# Editing a minibinder against a four helix bundle protein

The target was a four helix bundle protein from *Rubripirellula lacrimiformis*.

Target sequence: MKPNDLSERLLEFAVRMGKVVDALPDTRLGKHIAGQLVRSATSPAPNIEEACAAESRRDFIHEVRIVLNELRETRCWIKLIMRSDLLPESKNG

Starting binder sequence: EEDEIDLEDIFDDLDLLELVVRLAEREAEEDEDSGGPFDFRDFARALLRLIFALMRRRDRRRRRR

This is the structural model for those sequences.
Amino acid sequence: MKPNDLSERLLEFAVRMGKVVDALPDTRLGKHIAGQLVRSATSPAPNIEEACAAESRRDFIHEVRIVLNELRETRCWIKLIMRSDLLPESKNG
Amino acid sequence: EEDEIDLEDIFDDLDLLELVVRLAEREAEEDEDSGGPFDFRDFARALLRLIFALMRRRDRRRRRR
């Protein structure tokens, strides 16, 4: 059992984001966010795998910074979804 | 209660994931100054293990809601 898996956690997160994408409306904004969110939410896991295989400190830091950028982009898309009220059962509480 | 999309939980997960990755970046940057042998795989595994445990604790608290 590998307890280490930020990559596994990121894959689980990507699966959850797939559910979000599938729930988005078939509007211009919904389709745009769906495409962007799929890309930004699925990229971190493989980049963490590349970081774990890095042969130098510089390469490791490079891959990790890519992951940070993708997570921040993902957050922005989810905020846009929330502010645009694009999810049918998005819980506001 | 089988709502599959819980935005609060998603944001909490993102916060933790970003924090984890930031810590990995900082540890790698600080280790650069040591100049000693560096095994990125061992470092990353140790950091991931700690972070995974923290995420499990957070999941338990979320379940109570």
């Amino acid at each position: 059992m590998k307890p280490n898996d930020l990559s596994e956690r990121l894959l689980e997160f990507a699966v959850r984001m797939g559910k979000v994408v599938d729930a988005l409306p078939d509007t211009r904004l919904g389709k745009h966010i769906a495409g962007q969110l799929v890309r930004s939410a699925t990229s971190p896991a493989p980049n963490i795998e590349e970081a774990c295989a890095a042969e130098s400190r510089r390469d490791f830091i490079h891959e990790v910074r890519i992951v940070l950028n993708e997570l921040r982009e993902t957050r922005c898309w989810i905020k846009l979804i929330m502010r645009s009220d694009l999810l049918p059962e998005s819980k506001n509480g | 209660e089988e709502d599959e999309i819980d935005l609060e939980d998603i944001f909490d997960d993102l916060d933790l994931l970003e924090l984890v990755v930031r810590l990995a970046e900082r540890e790698a940057e600080e280790d650069e100054d040591s100049g000693g042998p560096f095994d990125f795989r061992d470092f990353a595994r140790a950091l991931l293990r700690l972070i995974f445990a923290l995420m499990r604790r957070r999941d338990r608290r979320r379940r109570r809601r």

All structures and outcomes described here were computed, not measured.

## Variant 1: L7Q/E18I/A24L/E25L

In the binder's first helix, Leu7 touched target Met82 and Leu87, and Ala24 touched target Phe60. Binder Glu18 formed salt bridges with target Arg72 and Arg75, as did Glu25 with target Arg65.

Computed binding was essentially unchanged, so the starting design remained the running best. Gln7 and Leu24 kept the same partners, while Ile18 and Leu25 lay against the arginines and reached target Leu71 and Ile61, respectively. Added nonpolar contact may have offset the lost salt bridges.

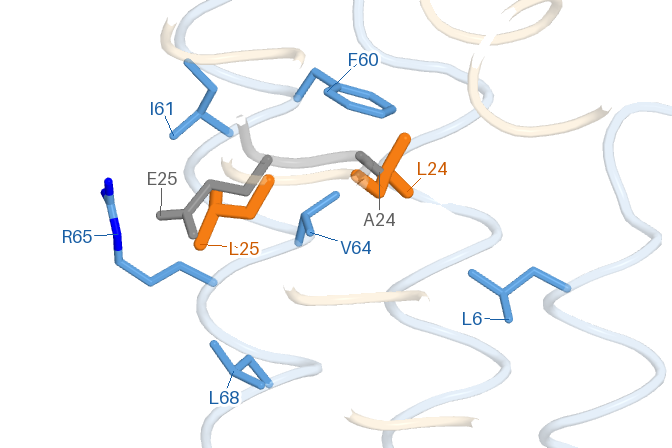
E25L and A24L near target Phe60, Ile61 and Arg65, with old side chains gray, new ones orange and target residues blue. The close-ups each come from a single predicted structure, whose polar contacts are dashed; the text goes by what most predictions agree on, which may be fewer bonds.

## Variant 2: E2F/F11L/A28M/D31G

Binder Glu2 had no stable partner, while Phe11, in the first helix, touched target Arg75, Ile78, Lys79 and Met82. Further along, Ala28 met target Phe60 and Ile61 and, like loop residue Asp31, made a backbone hydrogen bond to target Arg57.

Computed binding went up, and all four edits were carried forward. Met28 added packing against Arg57, Leu11 retained Ile78 and Met82, Gly31 kept the hydrogen bond, and Phe2 found no lasting contact. Methionine's longer reach may have helped, but this variant could not separate the contributions.

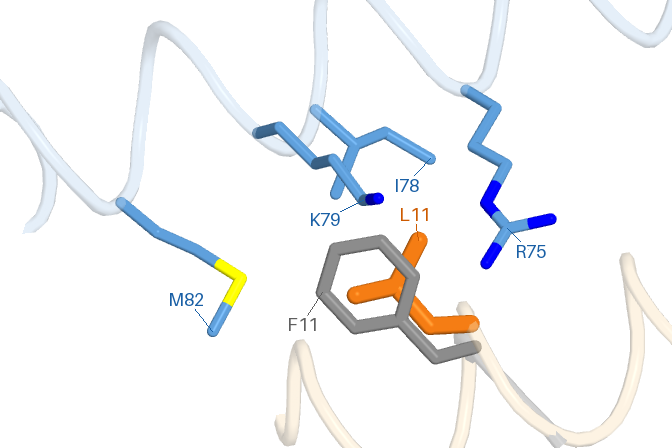
F11L beside target Arg75, Ile78, Lys79 and Met82.

## Variant 3: L7R

In the running best, binder Leu7 rested against target Ile78, Met82 and Leu87. With arginine there, the design was predicted to bind worse, and leucine stayed. Arg7 reached only Met82, and the nearby salt bridge from binder Asp9 to target Arg16 disappeared. This nonpolar patch probably accommodated a charge less readily than the neutral glutamine tried earlier.

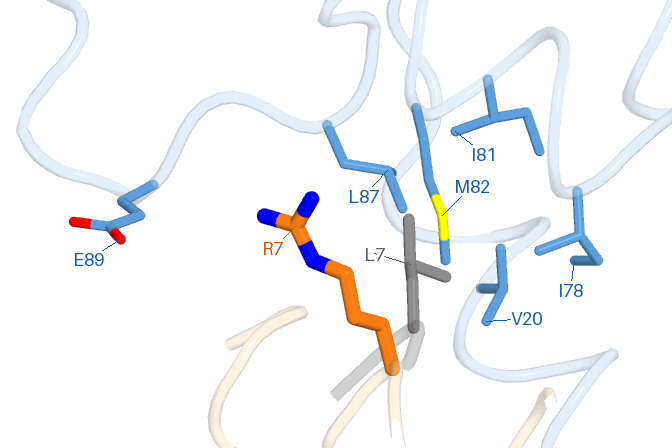
L7R with target Ile78, Met82 and Leu87.

## Variant 4: M28L

Binder Met28, late in the first helix, lay against target Arg57, Phe60 and Ile61. Computed binding went down with leucine, so the edit was dropped. Leu28 preserved the backbone hydrogen bond to Arg57 but no longer packed against that residue. The long, flexible methionine seemed to fit better than a branched side chain of similar volume.

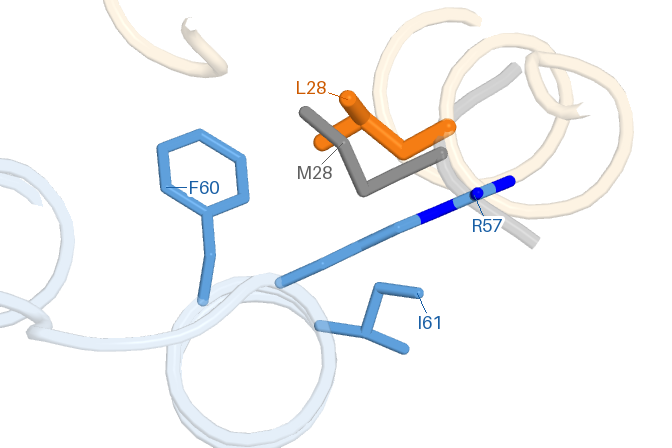
M28L beside target Arg57, Phe60 and Ile61.

## Variant 5: L14N

From the middle of the first helix, binder Leu14 contacted target Phe13, Leu71, Thr74 and Arg75. The asparagine variant was predicted to bind far worse and was discarded. It could not be placed reliably on the target, leaving its contacts unknown. Burying an amide costs hydrogen bonds to water, which this largely nonpolar site probably could not replace.

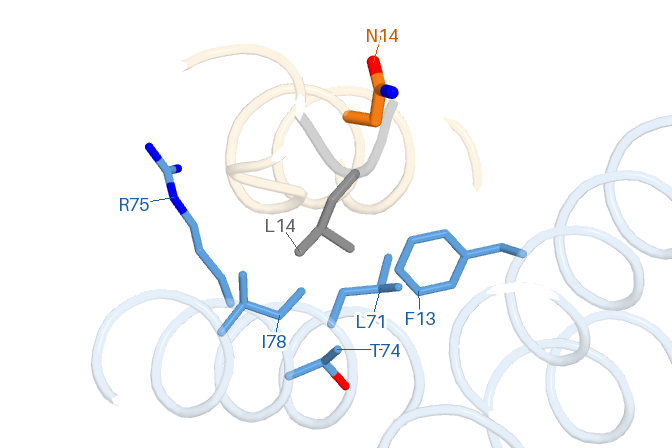
L14N laid onto the earlier design's pose, among target Phe13, Leu71, Thr74 and Arg75.

## Variant 6: D9V/D15Q/M28W/F40E

Binder Asp9 and Asp15 formed salt bridges with target Arg16 and Arg75, respectively. Binder Met28 touched target Arg57, Phe60 and Ile61, while Phe40, in the second helix, touched target Ser56, Arg57 and Phe60.

Computed binding fell sharply, and none of the edits was kept. No dependable bound arrangement emerged. Removing salt bridges, crowding position 28 or putting a charge beside Phe60 could each have contributed.

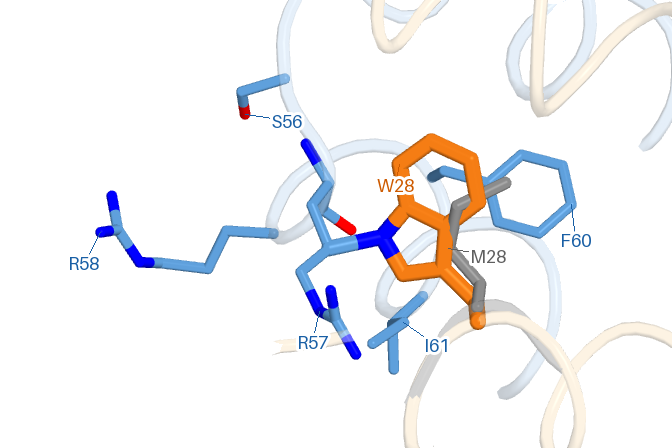
M28W near target Arg57, Phe60 and Ile61.

## Variant 7: R49Q

Arg49, in the binder's second helix, only grazed target Lys2 and Pro3. Glutamine left computed binding about level, and the running best stood. Gln49 brushed target Pro3 and Asn4 just as lightly, suggesting that this peripheral position contributed little with either side chain.

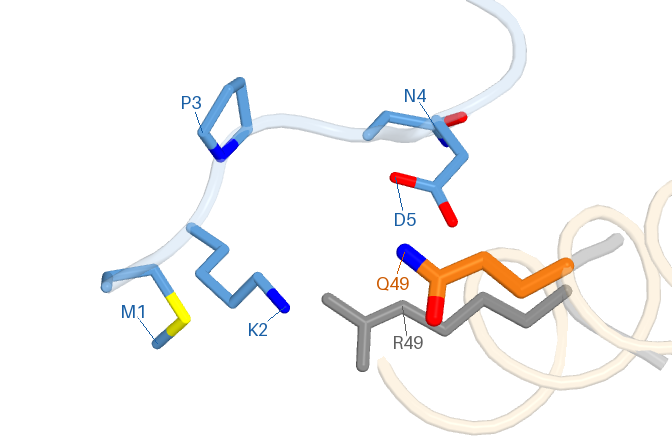
R49Q near target Lys2, Pro3 and Asn4.

## Variant 8: R45N

One helical turn earlier, binder Arg45 leaned on target Pro3. The asparagine variant was predicted to bind better and became the running best.

Asn45 hydrogen-bonded to the backbone of target Asn4 and Leu6 and touched Asp5. Binder Phe40 and Arg41 also gained contact with target Cys52, and Arg41 formed a salt bridge with target Glu49. The short amide probably suited the exposed backbone at the start of the target's helix, helping neighboring binder residues settle into place.

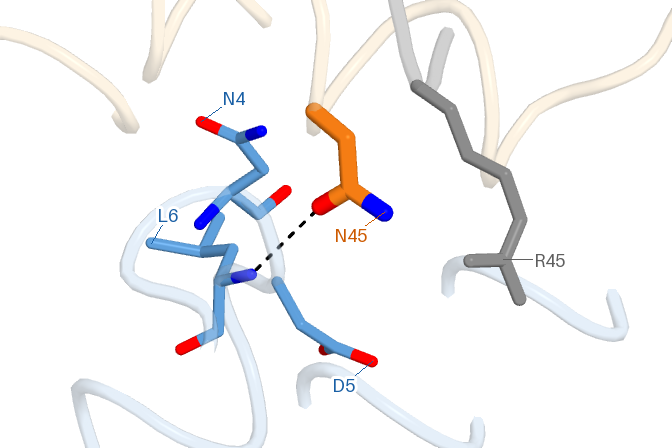
R45N beside target Asn4, Asp5 and Leu6, with the old binder laid onto the new pose.

## Variant 9: L14Y/D33Q/F40W/R41M

Binder Leu14 occupied the site around target Phe13 and Leu71, and Phe40 contacted target Cys52, Ala54, Ser56, Arg57 and Phe60. Salt bridges joined binder Asp33, in the connecting loop, to target Arg57, and binder Arg41 to target Glu49.

This combination was predicted to bind far worse and was set aside. Its position on the target was too uncertain to assign contacts. The larger rings may not have fitted, although the removal of charged partners was also a plausible cause.

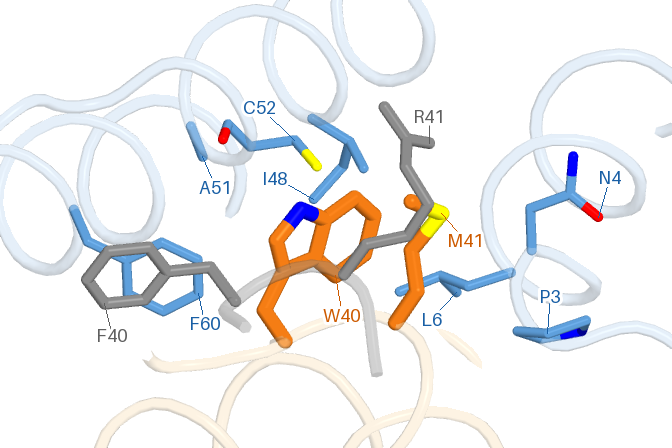
F40W and R41M near target Ile48, Ala51, Cys52 and Phe60.

## Variant 10: F40K

This edit changed only binder Phe40, whose ring spanned the target surface from Cys52 to Phe60. Computed binding dropped steeply, so phenylalanine was retained. Lys40 made no persistent contact, and neighboring Arg41 lost target Glu49 and Cys52. The ring appeared to anchor this end of the second helix in a way that a flexible, charged chain could not.

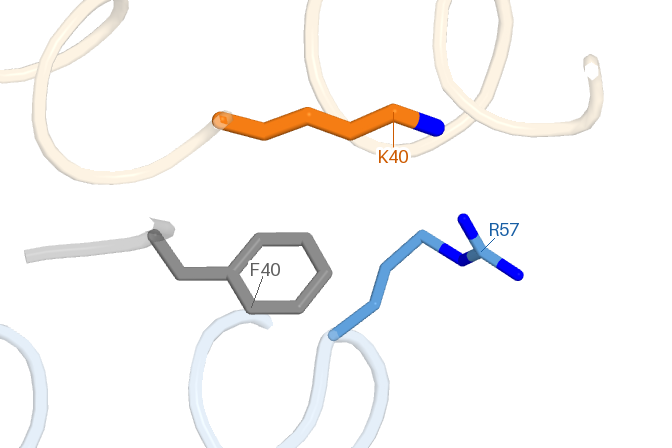
F40K near target Arg57, with the old binder laid onto the new pose.

## Variant 11: E25L

Glu25, in the binder's first helix, lay against target Val64 and Arg65 and paired with the latter's charge. Leucine lowered computed binding and was not adopted. It kept both neighbors and added target Ile61, but the salt bridge was gone. The extra packing apparently did not repay that loss; in variant 1, the accompanying edits or different background may have masked the cost.

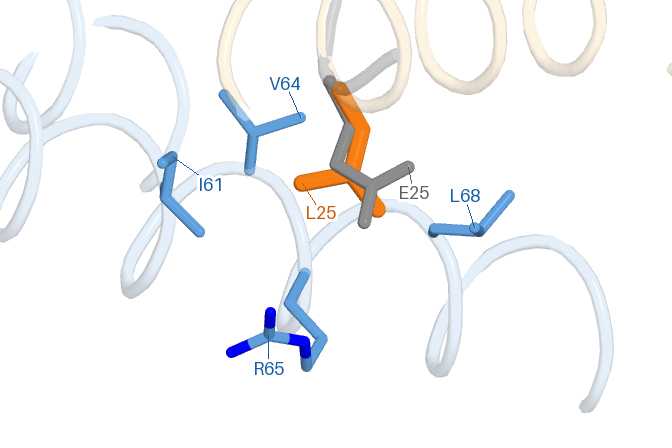
E25L among target Ile61, Val64, Arg65 and Leu68.

## Variant 12: L14N

In the running best, now carrying Asn45, binder Leu14 still touched target Phe13, Leu71, Thr74 and Arg75. With asparagine at position 14, computed binding again went far down, and the edit was rejected. Once more, no reliable placement was found. The hydrogen bonds gained on the second helix seemed unable to compensate for losing this central leucine.

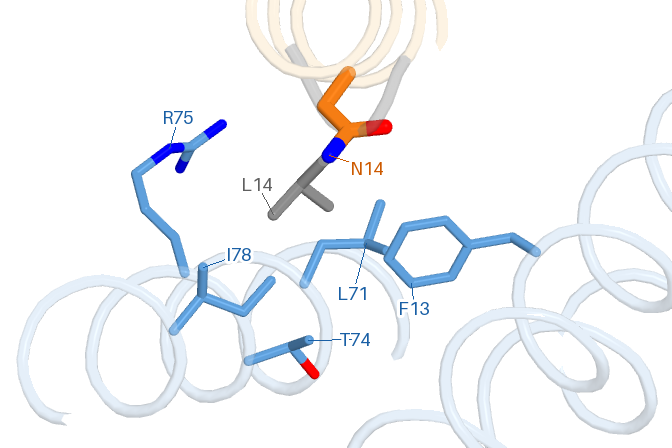
L14N laid onto the earlier design's pose, near target Phe13, Leu71 and Ile78.

## Variant 13: G31Q

Gly31, in the binder's connecting loop, made a backbone hydrogen bond to target Arg57. The glutamine variant was predicted to bind about as well, and glycine stayed. Gln31 only skimmed Arg57, and binder Met28 also lost its hydrogen bond to that residue. These backbone bonds therefore seemed dispensable.

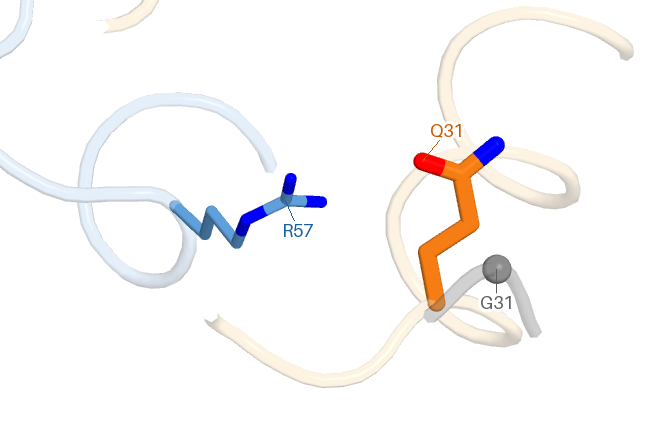
G31Q beside target Arg57.

## Variant 14: E1S

Glu1, at the binder's amino terminus, had no regular contact with the target. Serine made no appreciable difference to computed binding and was not carried forward. Ser1 likewise lacked a partner, which probably explained why removing the charge mattered so little.

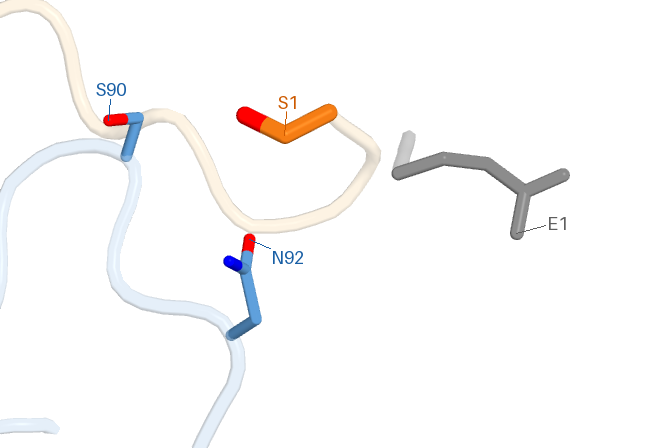
E1S with target Ser90 and Asn92.

## Variant 15: F43H

Phe43, in the binder's second helix, sat against target Phe60. The histidine variant was predicted to bind worse, leaving the running best in place. His43 held no stable contact, and binder Asn45 and Leu48 lost touch with target Asp5. The smaller, more polar ring was probably a poorer partner for Phe60, loosening the surrounding interface.

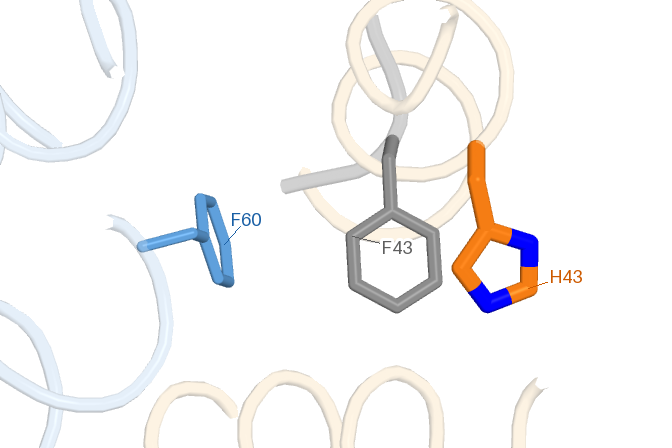
F43H beside target Phe60.

## Variant 16: R41S

Binder Arg41 reached from the second helix to touch target Cys52 and form a salt bridge with target Glu49. Computed binding went down with serine, and arginine was kept. Ser41 engaged neither residue, while binder Phe40 lost target Ser56 and Arg57, and binder Phe43 lost target Phe60. The long, positive side chain may thus have steadied the neighboring rings as well.

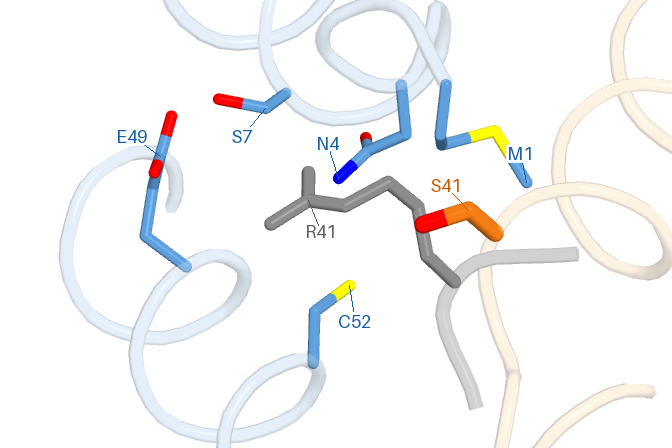
R41S near target Glu49 and Cys52.

## The final design and the target's preferences

The overall best was variant 8, which carried E2F/F11L/A28M/D31G/R45N. It was predicted to bind far better than the starting design, and its interface was modelled with confidence.

Final binder sequence: EFDEIDLEDILDDLDLLELVVRLAEREMEEGEDSGGPFDFRDFANALLRLIFALMRRRDRRRRRR

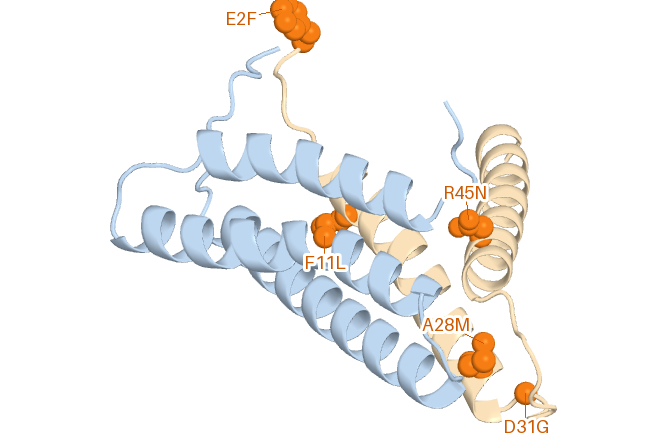
The whole final complex, with the target pale blue, the binder pale orange and side chains that differ from the start as orange spheres.

The predictions favored a nonpolar binder face anchored by Leu14, against target Phe13 and Leu71, and Phe40, against the target surface from Cys52 to Phe60. Supporting these were an uncharged residue at position 7, such as leucine, and Met28 and Phe43 around target Phe60. Phe2, Leu11 and Gly31 arrived in a group, and none showed an individual benefit.

Around that face, the predictions favored polar binder residues with specific partners: Asn45 for the backbone of target Asn4 and Leu6, Arg41 for target Glu49, and Glu25 for target Arg65. Binder positions 1, 31 and 49 tolerated the edits tried.

The edits most strongly disfavored on their own were asparagine at binder position 14 and lysine at 40. The predictions also argued against arginine at 7, leucine at 28, histidine at 43, and giving up the salt bridges at 25 or 41.